# Mutating a minibinder against a Cytophagales HTH LytTR-type domain

The binder covers a surface of strands and loops, edged by a helix, on an HTH LytTR-type domain-containing protein from Cytophagales. It is 94 residues long and meets this surface with its third and fourth helices.

Target sequence: MKNIKPVSNDEKLLINLGTFKVCPSCILFIRGEGNYSNIFLKDGRKVLSCRTLKFFETLLQDYGFIRPSKSALVNPTCITSVDLKYGKVIKLTNDVNISISRRQVRPLRDFLSNHALAGAS

Starting binder, the initial lead: MSRRLKMEILKALKEAIEMSKKIGNEKLYNMADKSYNQVKNGEIDDEETLKQLVSIGNYMYDYLDENPDLDKKTREEMDVIISKFESQLKELKQ

Backbone model:
């Protein structure tokens, strides 16, 4: 994934997490913890939210966030590699590995083929 | 959990109880009152406390989403309460 085009920086959404605001470009990935979410930021901070992963998936769909499993939502601009065949893993810029669930392999493969994302395997 | 965190959680739950009366929401009242008493009496552990605060915070978010005509001051007060819960989740998770 060399040149995933980010969503337009001129139209930034600010996500209100109580008194804390986060833009989509600041998010590395979000992990669902059942009924709450753990938001991992690019700077290493983690923010807990009472919102579910589904809420963030809907909120961030126009920013191209990818749902590789029921428990993860990933910023495509942070992906360094995708292994759909052997490891079934997405690797992120800070060396975090995100597992791809069995049910999501085919939809993700189809998505990547149709959107011509660089570096997809 | 620490004595300080427990008192902060109880205070935020009391604020949610008062908000429930202000907006006339019986379900929010029942959720917040139940959690308040369980935390106060030491009846639930940190993991269960976390789950209940999330449930209340999520319910309050849903209420805000479903009630766009709510006056600005009340919306801001609800946001503050939710923010307190979210800060407390981090401490409960250690």
């Amino acid at each position: 994934m060399k040149n995933i085009k980010p969503v337009s920086n001129d139209e930034k959404l600010l996500i209100n997490l109580g008194t804390f605001k986060v833009c989509p470009s600041c998010i590395l990935f979000i992990r669902g913890e059942g009924n709450y979410s753990n938001i991992f930021l690019k700077d290493g901070r983690k923010v807990l939210s009472c919102r579910t992963l589904k809420f963030f998936e809907t909120l961030l769909q126009d920013y191209g966030f990818i749902r590789p499993s029921k428990s993860a939502l990933v910023n495509p601009t942070c992906i360094t590699s995708v292994d759909l065949k052997y490891g079934k893993v997405i690797k992120l810029t800070n060396d975090v590995n995100i597992s791809i669930s069995r049910r999501q392999v085919r939809p993700l493969r189809d998505f990547l083929s149709n959107h011509a994302l660089a570096g997809a395997s | 959990m620490s004595r300080r965190l427990k008192m902060e959680i109880l205070k935020a739950l009391k604020e949610a109880i008062e908000m429930s009366k202000k907006i006339g929401n019986e379900k929010l009242y029942n959720m917040a009152d139940k959690s308040y008493n369980q935390v106060k009496n030491g009846e639930i552990d940190d993991e269960e406390t976390l789950k209940q605060l999330v449930s209340i915070g999520n319910y309050m978010y849903d209420y805000l989403d479903e009630n766009p005509d709510l006056d600005k001051k009340t919306r801001e007060e609800m946001d503050v309460i939710i923010s307190k819960f979210e800060s407390q989740l981090k401490e409960l998770k250690q």

All structures and effects on binding described here are computed predictions, not laboratory measurements.

1. Glu86Trp replaces a helix 4 glutamate that rests against target Ser49 and Cys50 and hydrogen-bonds to the Cys50 backbone. The mutation is predicted to be strongly deleterious. No reliable complex emerges, probably because the bulky indole cannot replace a carboxylate as a hydrogen-bond acceptor.

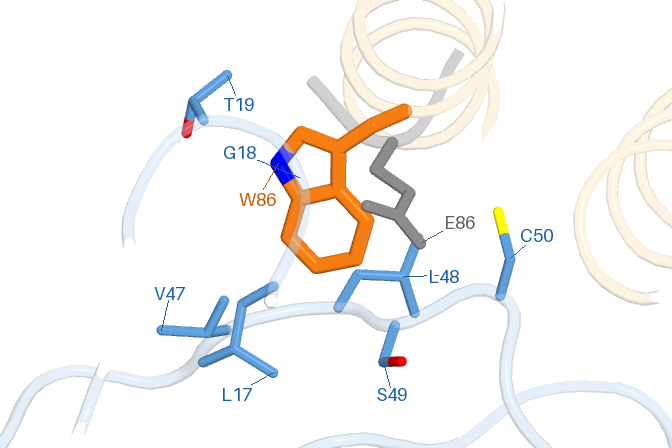
Glu86Trp near target Ser49 and Cys50, with the old side chain gray, the new one orange and target residues blue. The close-ups each come from a single predicted structure, whose polar contacts are dashed; some don't hold up in repeat predictions, and the text doesn't count them.

2. Ser83Phe/Leu89Tyr/Lys90Arg alters helix 4, where Ser83 touches target Gly18, Leu89 meets target Leu48, and Lys90 grazes target Lys46 and Leu48. The predicted effect is severely deleterious. The binder's placement becomes uncertain; the added rings may crowd the interface, though no mutation is isolated.

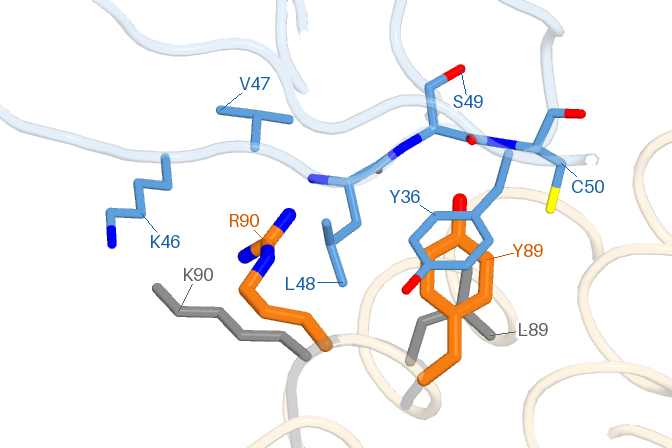
Leu89Tyr/Lys90Arg, overlaid on the earlier pose beside target Lys46 and Leu48.

3. Tyr61Phe/Ser83Asp/Glu86Asp changes the helix 3 tyrosine lying against target Cys50 and Arg51, plus the helix 4 residues contacting target Gly18, Ser49 and Cys50. This design is predicted to be highly deleterious. Without a dependable bound structure, contacts cannot explain why.

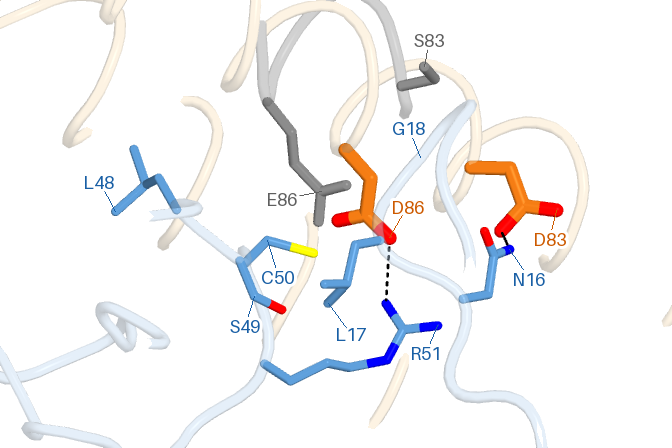
Ser83Asp/Glu86Asp near target Gly18, Ser49, Cys50 and Arg51.

4. Lys90Tyr replaces the helix 4 lysine that only brushes target Lys46 and Leu48. It is predicted to be beneficial, and this design becomes the current lead. Tyr90 merely skims target Leu48, so contacts do not explain the gain, though removing a positive charge near target Lys46 may help.

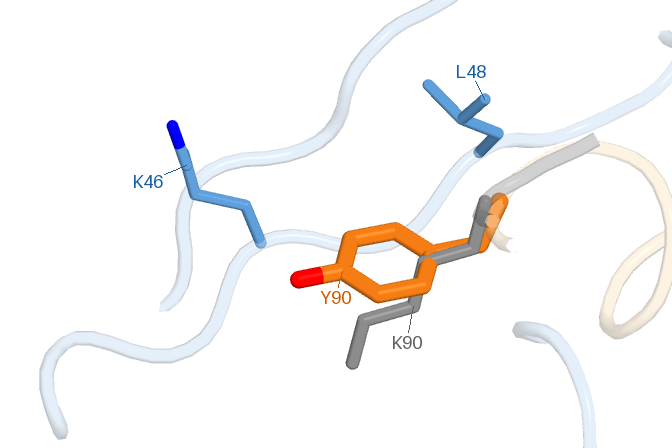
Lys90Tyr beside target Lys46 and Leu48.

5. Asp62Glu/Glu86Val/Lys93Val involves a helix 3 salt bridge from Asp62 to target Arg51, and helix 4 hydrogen bonds from Glu86 to target Cys50 and Lys93 to target Tyr36. The combination is predicted to be deleterious. Glu62 hardly reaches target Arg51, while Val86 and Val93 lie against target Leu48 and Tyr36, respectively. Binder Tyr90 gains hydrogen bonds to the target backbone, apparently too little to offset the lost polar contacts.

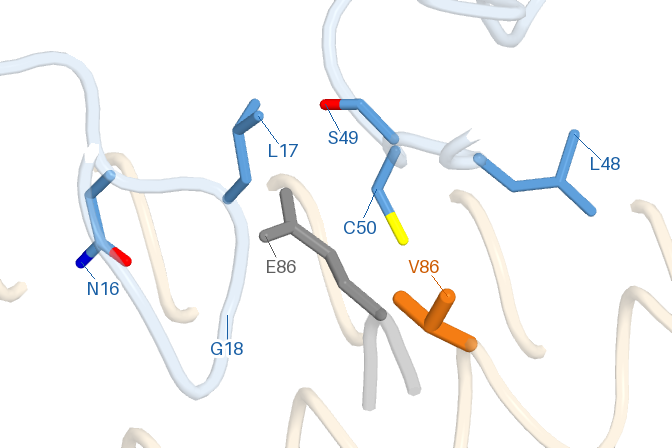
Glu86Val near target Leu48, Ser49 and Cys50.

6. Ser83Thr/Glu86Asp adds a methyl group beside target Gly18 and shortens the acid that reaches the backbone of target Cys50. The pair is predicted to be strongly deleterious. No convincing binding arrangement remains, and the two mutations' contributions cannot be separated.

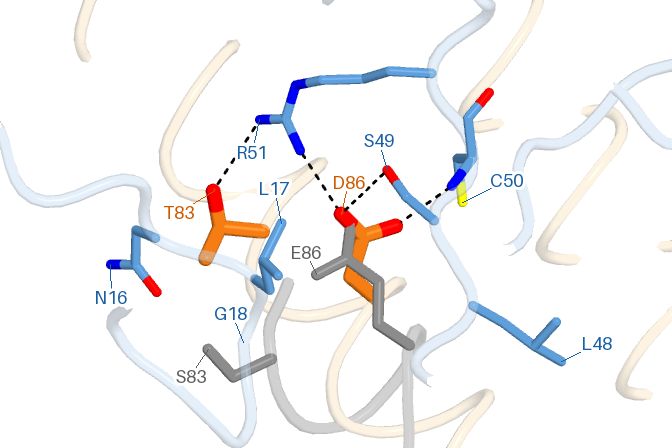
Ser83Thr/Glu86Asp near target Gly18, Ser49 and Cys50.

7. Leu50Val/Asn58Trp changes helix 3, where Leu50 leans on target Tyr36 and Asn58 hydrogen-bonds to target Arg51. A sharply deleterious effect is predicted. Val50 has no lasting contact, Trp58 lies against target Asn35, and binder Asp62 loses its salt bridge. The valine may be too short, and the indole may disrupt the polar contacts around target Arg51.

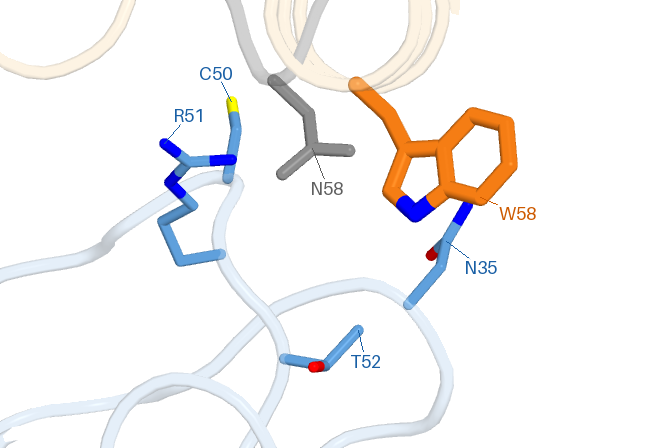
Asn58Trp near target Asn35 and Arg51.

8. Tyr61Gln/Ser83Asn/Leu89Ile replaces the ring against target Cys50 and Arg51, the serine at target Gly18 and the leucine on target Leu48. Predicted to be strongly beneficial, these mutations join Tyr90 in the current lead. The binder shifts: Gln61 and Asn83 both hydrogen-bond to target Arg51, Gln61 also meets target Thr52 and Phe55, and Ile89 spans target Leu48 and Cys50. Binder Asn58 trades its bond to target Arg51 for bonds to the backbone of target Asn35 and Cys50. This reorganized polar network plausibly explains the gain, though no single mutation can be credited.

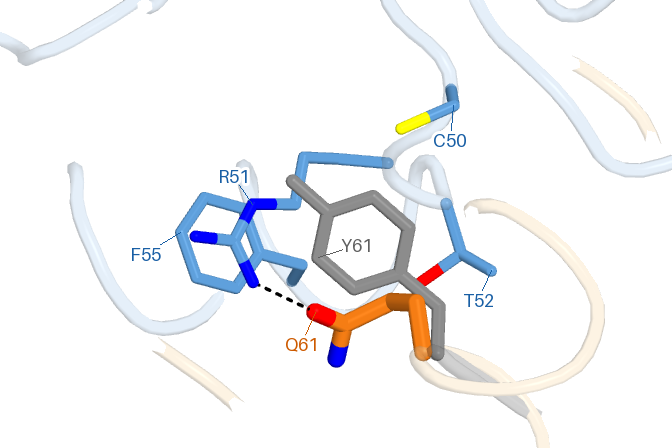
Tyr61Gln near target Arg51, Thr52 and Phe55, with the old binder superimposed on the new pose.

9. Asn58Asp/Gln61Met/Asp62Asn alters helix 3 residues that hydrogen-bond to the target: Asn58 to Asn35 and Cys50, Gln61 to Arg51, and Asp62 to Asn35. The set is predicted to be severely deleterious. The binder cannot be placed reliably, perhaps because aspartate lacks the amide's donor group and methionine hydrogen-bonds poorly.

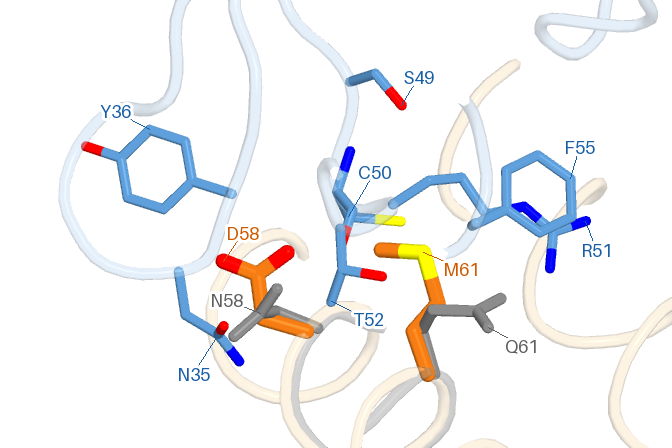
Asn58Asp/Gln61Met, overlaid on the earlier pose near target Asn35, Cys50 and Arg51.

10. Gln61Phe changes only the glutamine that bonds to target Arg51 and touches target Thr52 and Phe55. On its own it is predicted to be strongly deleterious. No trustworthy complex results, suggesting that this site needs a hydrogen-bonding group that a phenyl ring cannot supply.

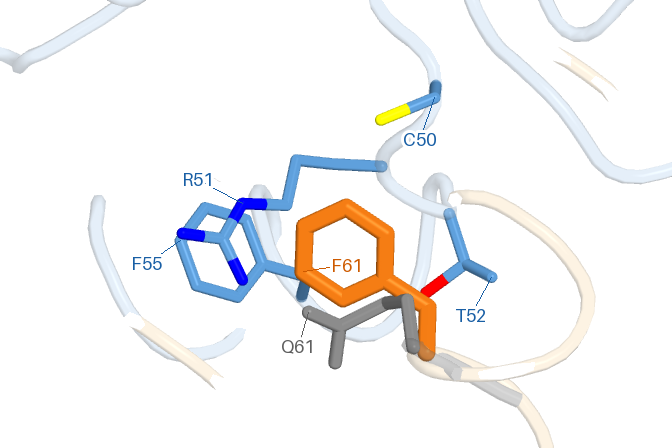
Gln61Phe, overlaid on the earlier pose near target Arg51, Thr52 and Phe55.

11. Asp65Tyr/Ile82Val/Glu86Asp spans both helices: Asp65 hydrogen-bonds to target Thr52 beside Lys54, Ile82 rests on target Arg51, and Glu86 bonds to target Ser49 and Cys50. The predicted outcome is highly deleterious. Tyr65 bonds to target Lys54 instead, Val82 still meets the arginine and Asp86 keeps the hydrogen bonds, but binder Ser87 loses target Gly18 and Thr19. The losses at that loop and at target Thr52 may be responsible.

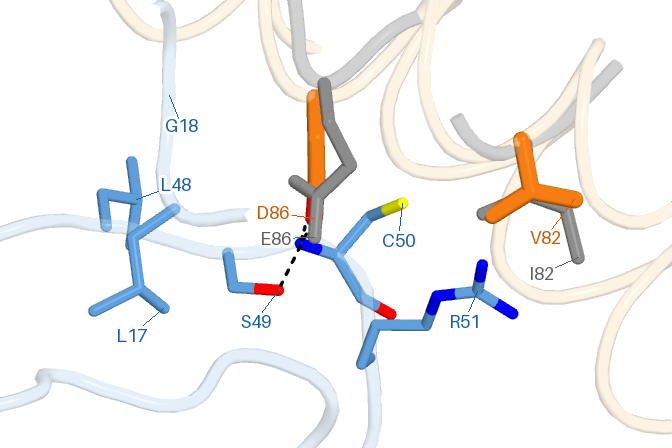
Ile82Val/Glu86Asp near target Ser49, Cys50 and Arg51.

12. Asn58Asp/Tyr90Ile/Glu91Leu replaces the amide bonded to the backbone of target Asn35 and Cys50, a tyrosine grazing target Thr19 and Phe20, and a helix 4 glutamate with no consistent partner. Together they are predicted to be strongly deleterious. The bound arrangement becomes uncertain. Asp58, shared with design 9, is a suspect because backbone carbonyls repel a carboxylate, but it is not tested alone.

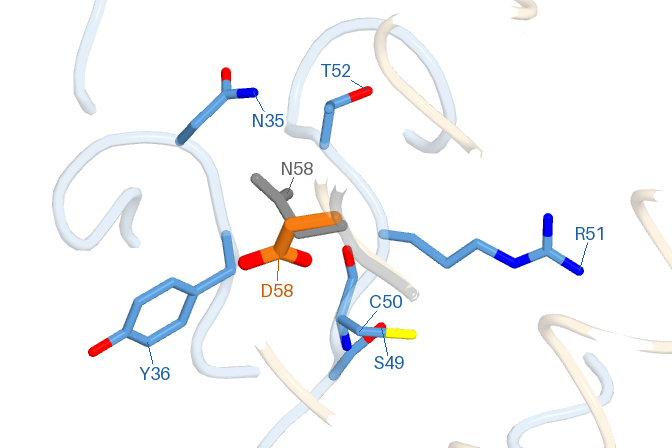
Asn58Asp, overlaid on the earlier pose near target Asn35 and Cys50.

13. Val54Leu/Glu86Asp enlarges the helix 3 valine on target Tyr36 and shortens the glutamate contacting target Leu17, Ser49 and Cys50. The pair is predicted to be beneficial, and both enter the current lead. Leu54 reaches target Tyr36, Leu48 and Cys50, while Asp86 keeps the hydrogen bonds to target Ser49 and Cys50. Broader hydrophobic packing is the likely gain; Asp86, also present in designs 3, 6 and 11, may simply be tolerated here.

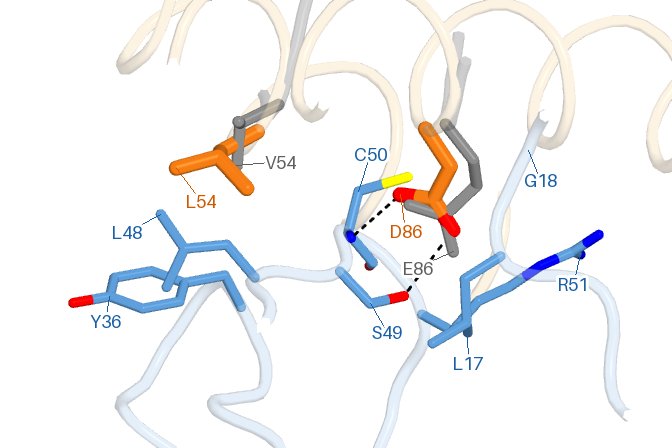
Val54Leu/Glu86Asp near target Tyr36, Leu48, Ser49 and Cys50.

14. Leu53Lys/Asp65Val/Ile82Val changes a helix 3 leucine skimming target Cys50, the aspartate at target Thr52 and Lys54, and the isoleucine on target Arg51. A deleterious effect is predicted. Lys53 and Val82 keep similar contacts, but Val65 disengages and binder Gln61 loses target Thr52. As in design 11, a weaker hold on that threonine may matter.

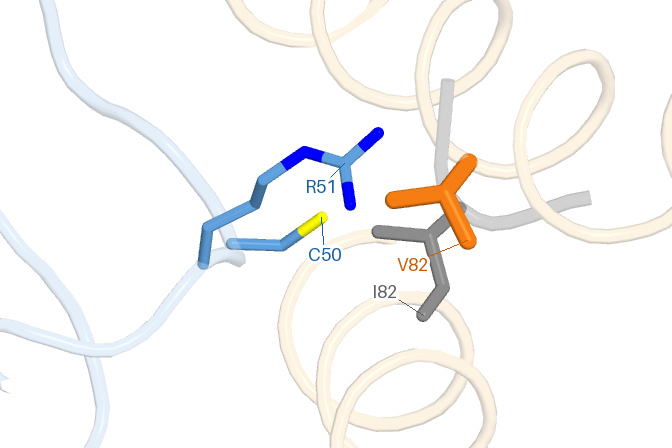
Ile82Val beside target Cys50 and Arg51.

15. Leu50Phe/Leu53Tyr/Asp86Arg replaces leucines lightly touching target Leu48 and Cys50, along with the acid bonded to target Ser49 and Cys50. This is predicted to be severely deleterious. The binder has no reliable placement, possibly because a long, positive arginine cannot accept those hydrogen bonds, though the new rings may contribute.

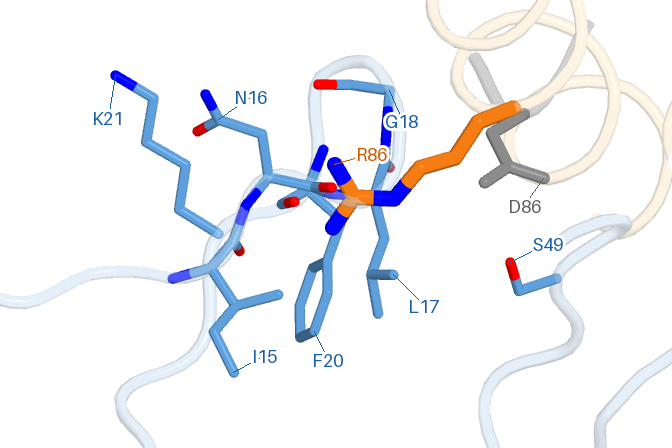
Asp86Arg, overlaid on the earlier pose near target Leu17, Gly18 and Ser49.

16. Gly57Val/Gln61Trp/Asp86Tyr enlarges a helix 3 glycine just touching target Cys50, the glutamine at target Arg51 and the aspartate at target Ser49. The design is predicted to be strongly deleterious. No credible complex is found, probably reflecting both crowding and lost hydrogen bonds.

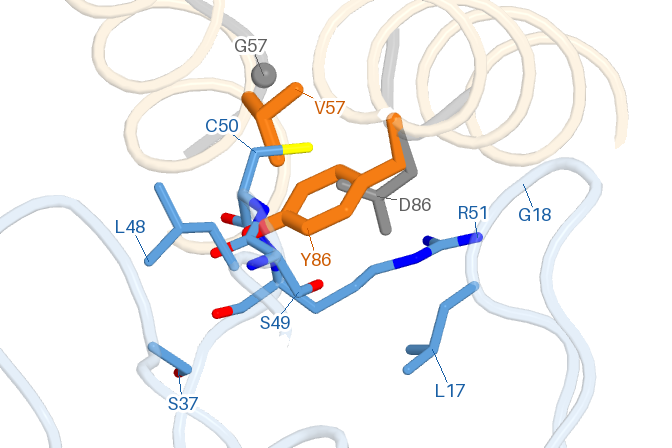
Gly57Val/Asp86Tyr, overlaid on the earlier pose near target Ser49, Cys50 and Arg51.

Design 13 is the best overall. It carries Val54Leu/Tyr61Gln/Ser83Asn/Glu86Asp/Leu89Ile/Lys90Tyr, together predicted to be strongly beneficial relative to the start.

Final binder sequence: MSRRLKMEILKALKEAIEMSKKIGNEKLYNMADKSYNQVKNGEIDDEETLKQLLSIGNYMQDYLDENPDLDKKTREEMDVIINKFDSQIYELKQ

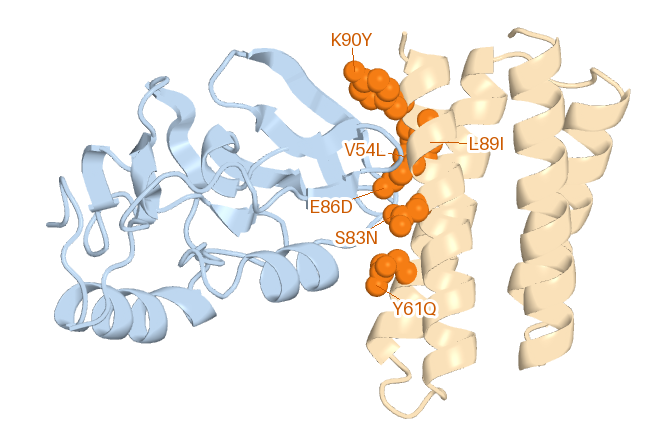
The final complex, with the target pale blue, the binder pale orange and side chains that differ from the start as orange spheres.

The predictions favor a binder that meets target Ser49 through Thr52 with polar side chains. On helix 3, Asn58 bonds to the backbone of target Cys50, Gln61 to target Arg51 and Asp65 to target Thr52. On helix 4, an acid at position 86 bonds to target Ser49 and Cys50, while Asp79 forms a salt bridge with target Arg51 and Ile82 rests against it.

Around this center, they favor aliphatic residues at binder positions 54 and 89, covering target Tyr36, Leu48 and Cys50, with Ser87 at target Gly18 and Thr19 and Tyr90 against target Phe20. They most directly disfavor phenylalanine at binder position 61 and tryptophan at 86, each tested alone. Replacing binder Asn58, Asp65 or Ile82 also looks unfavorable, though that evidence comes only from combined mutations.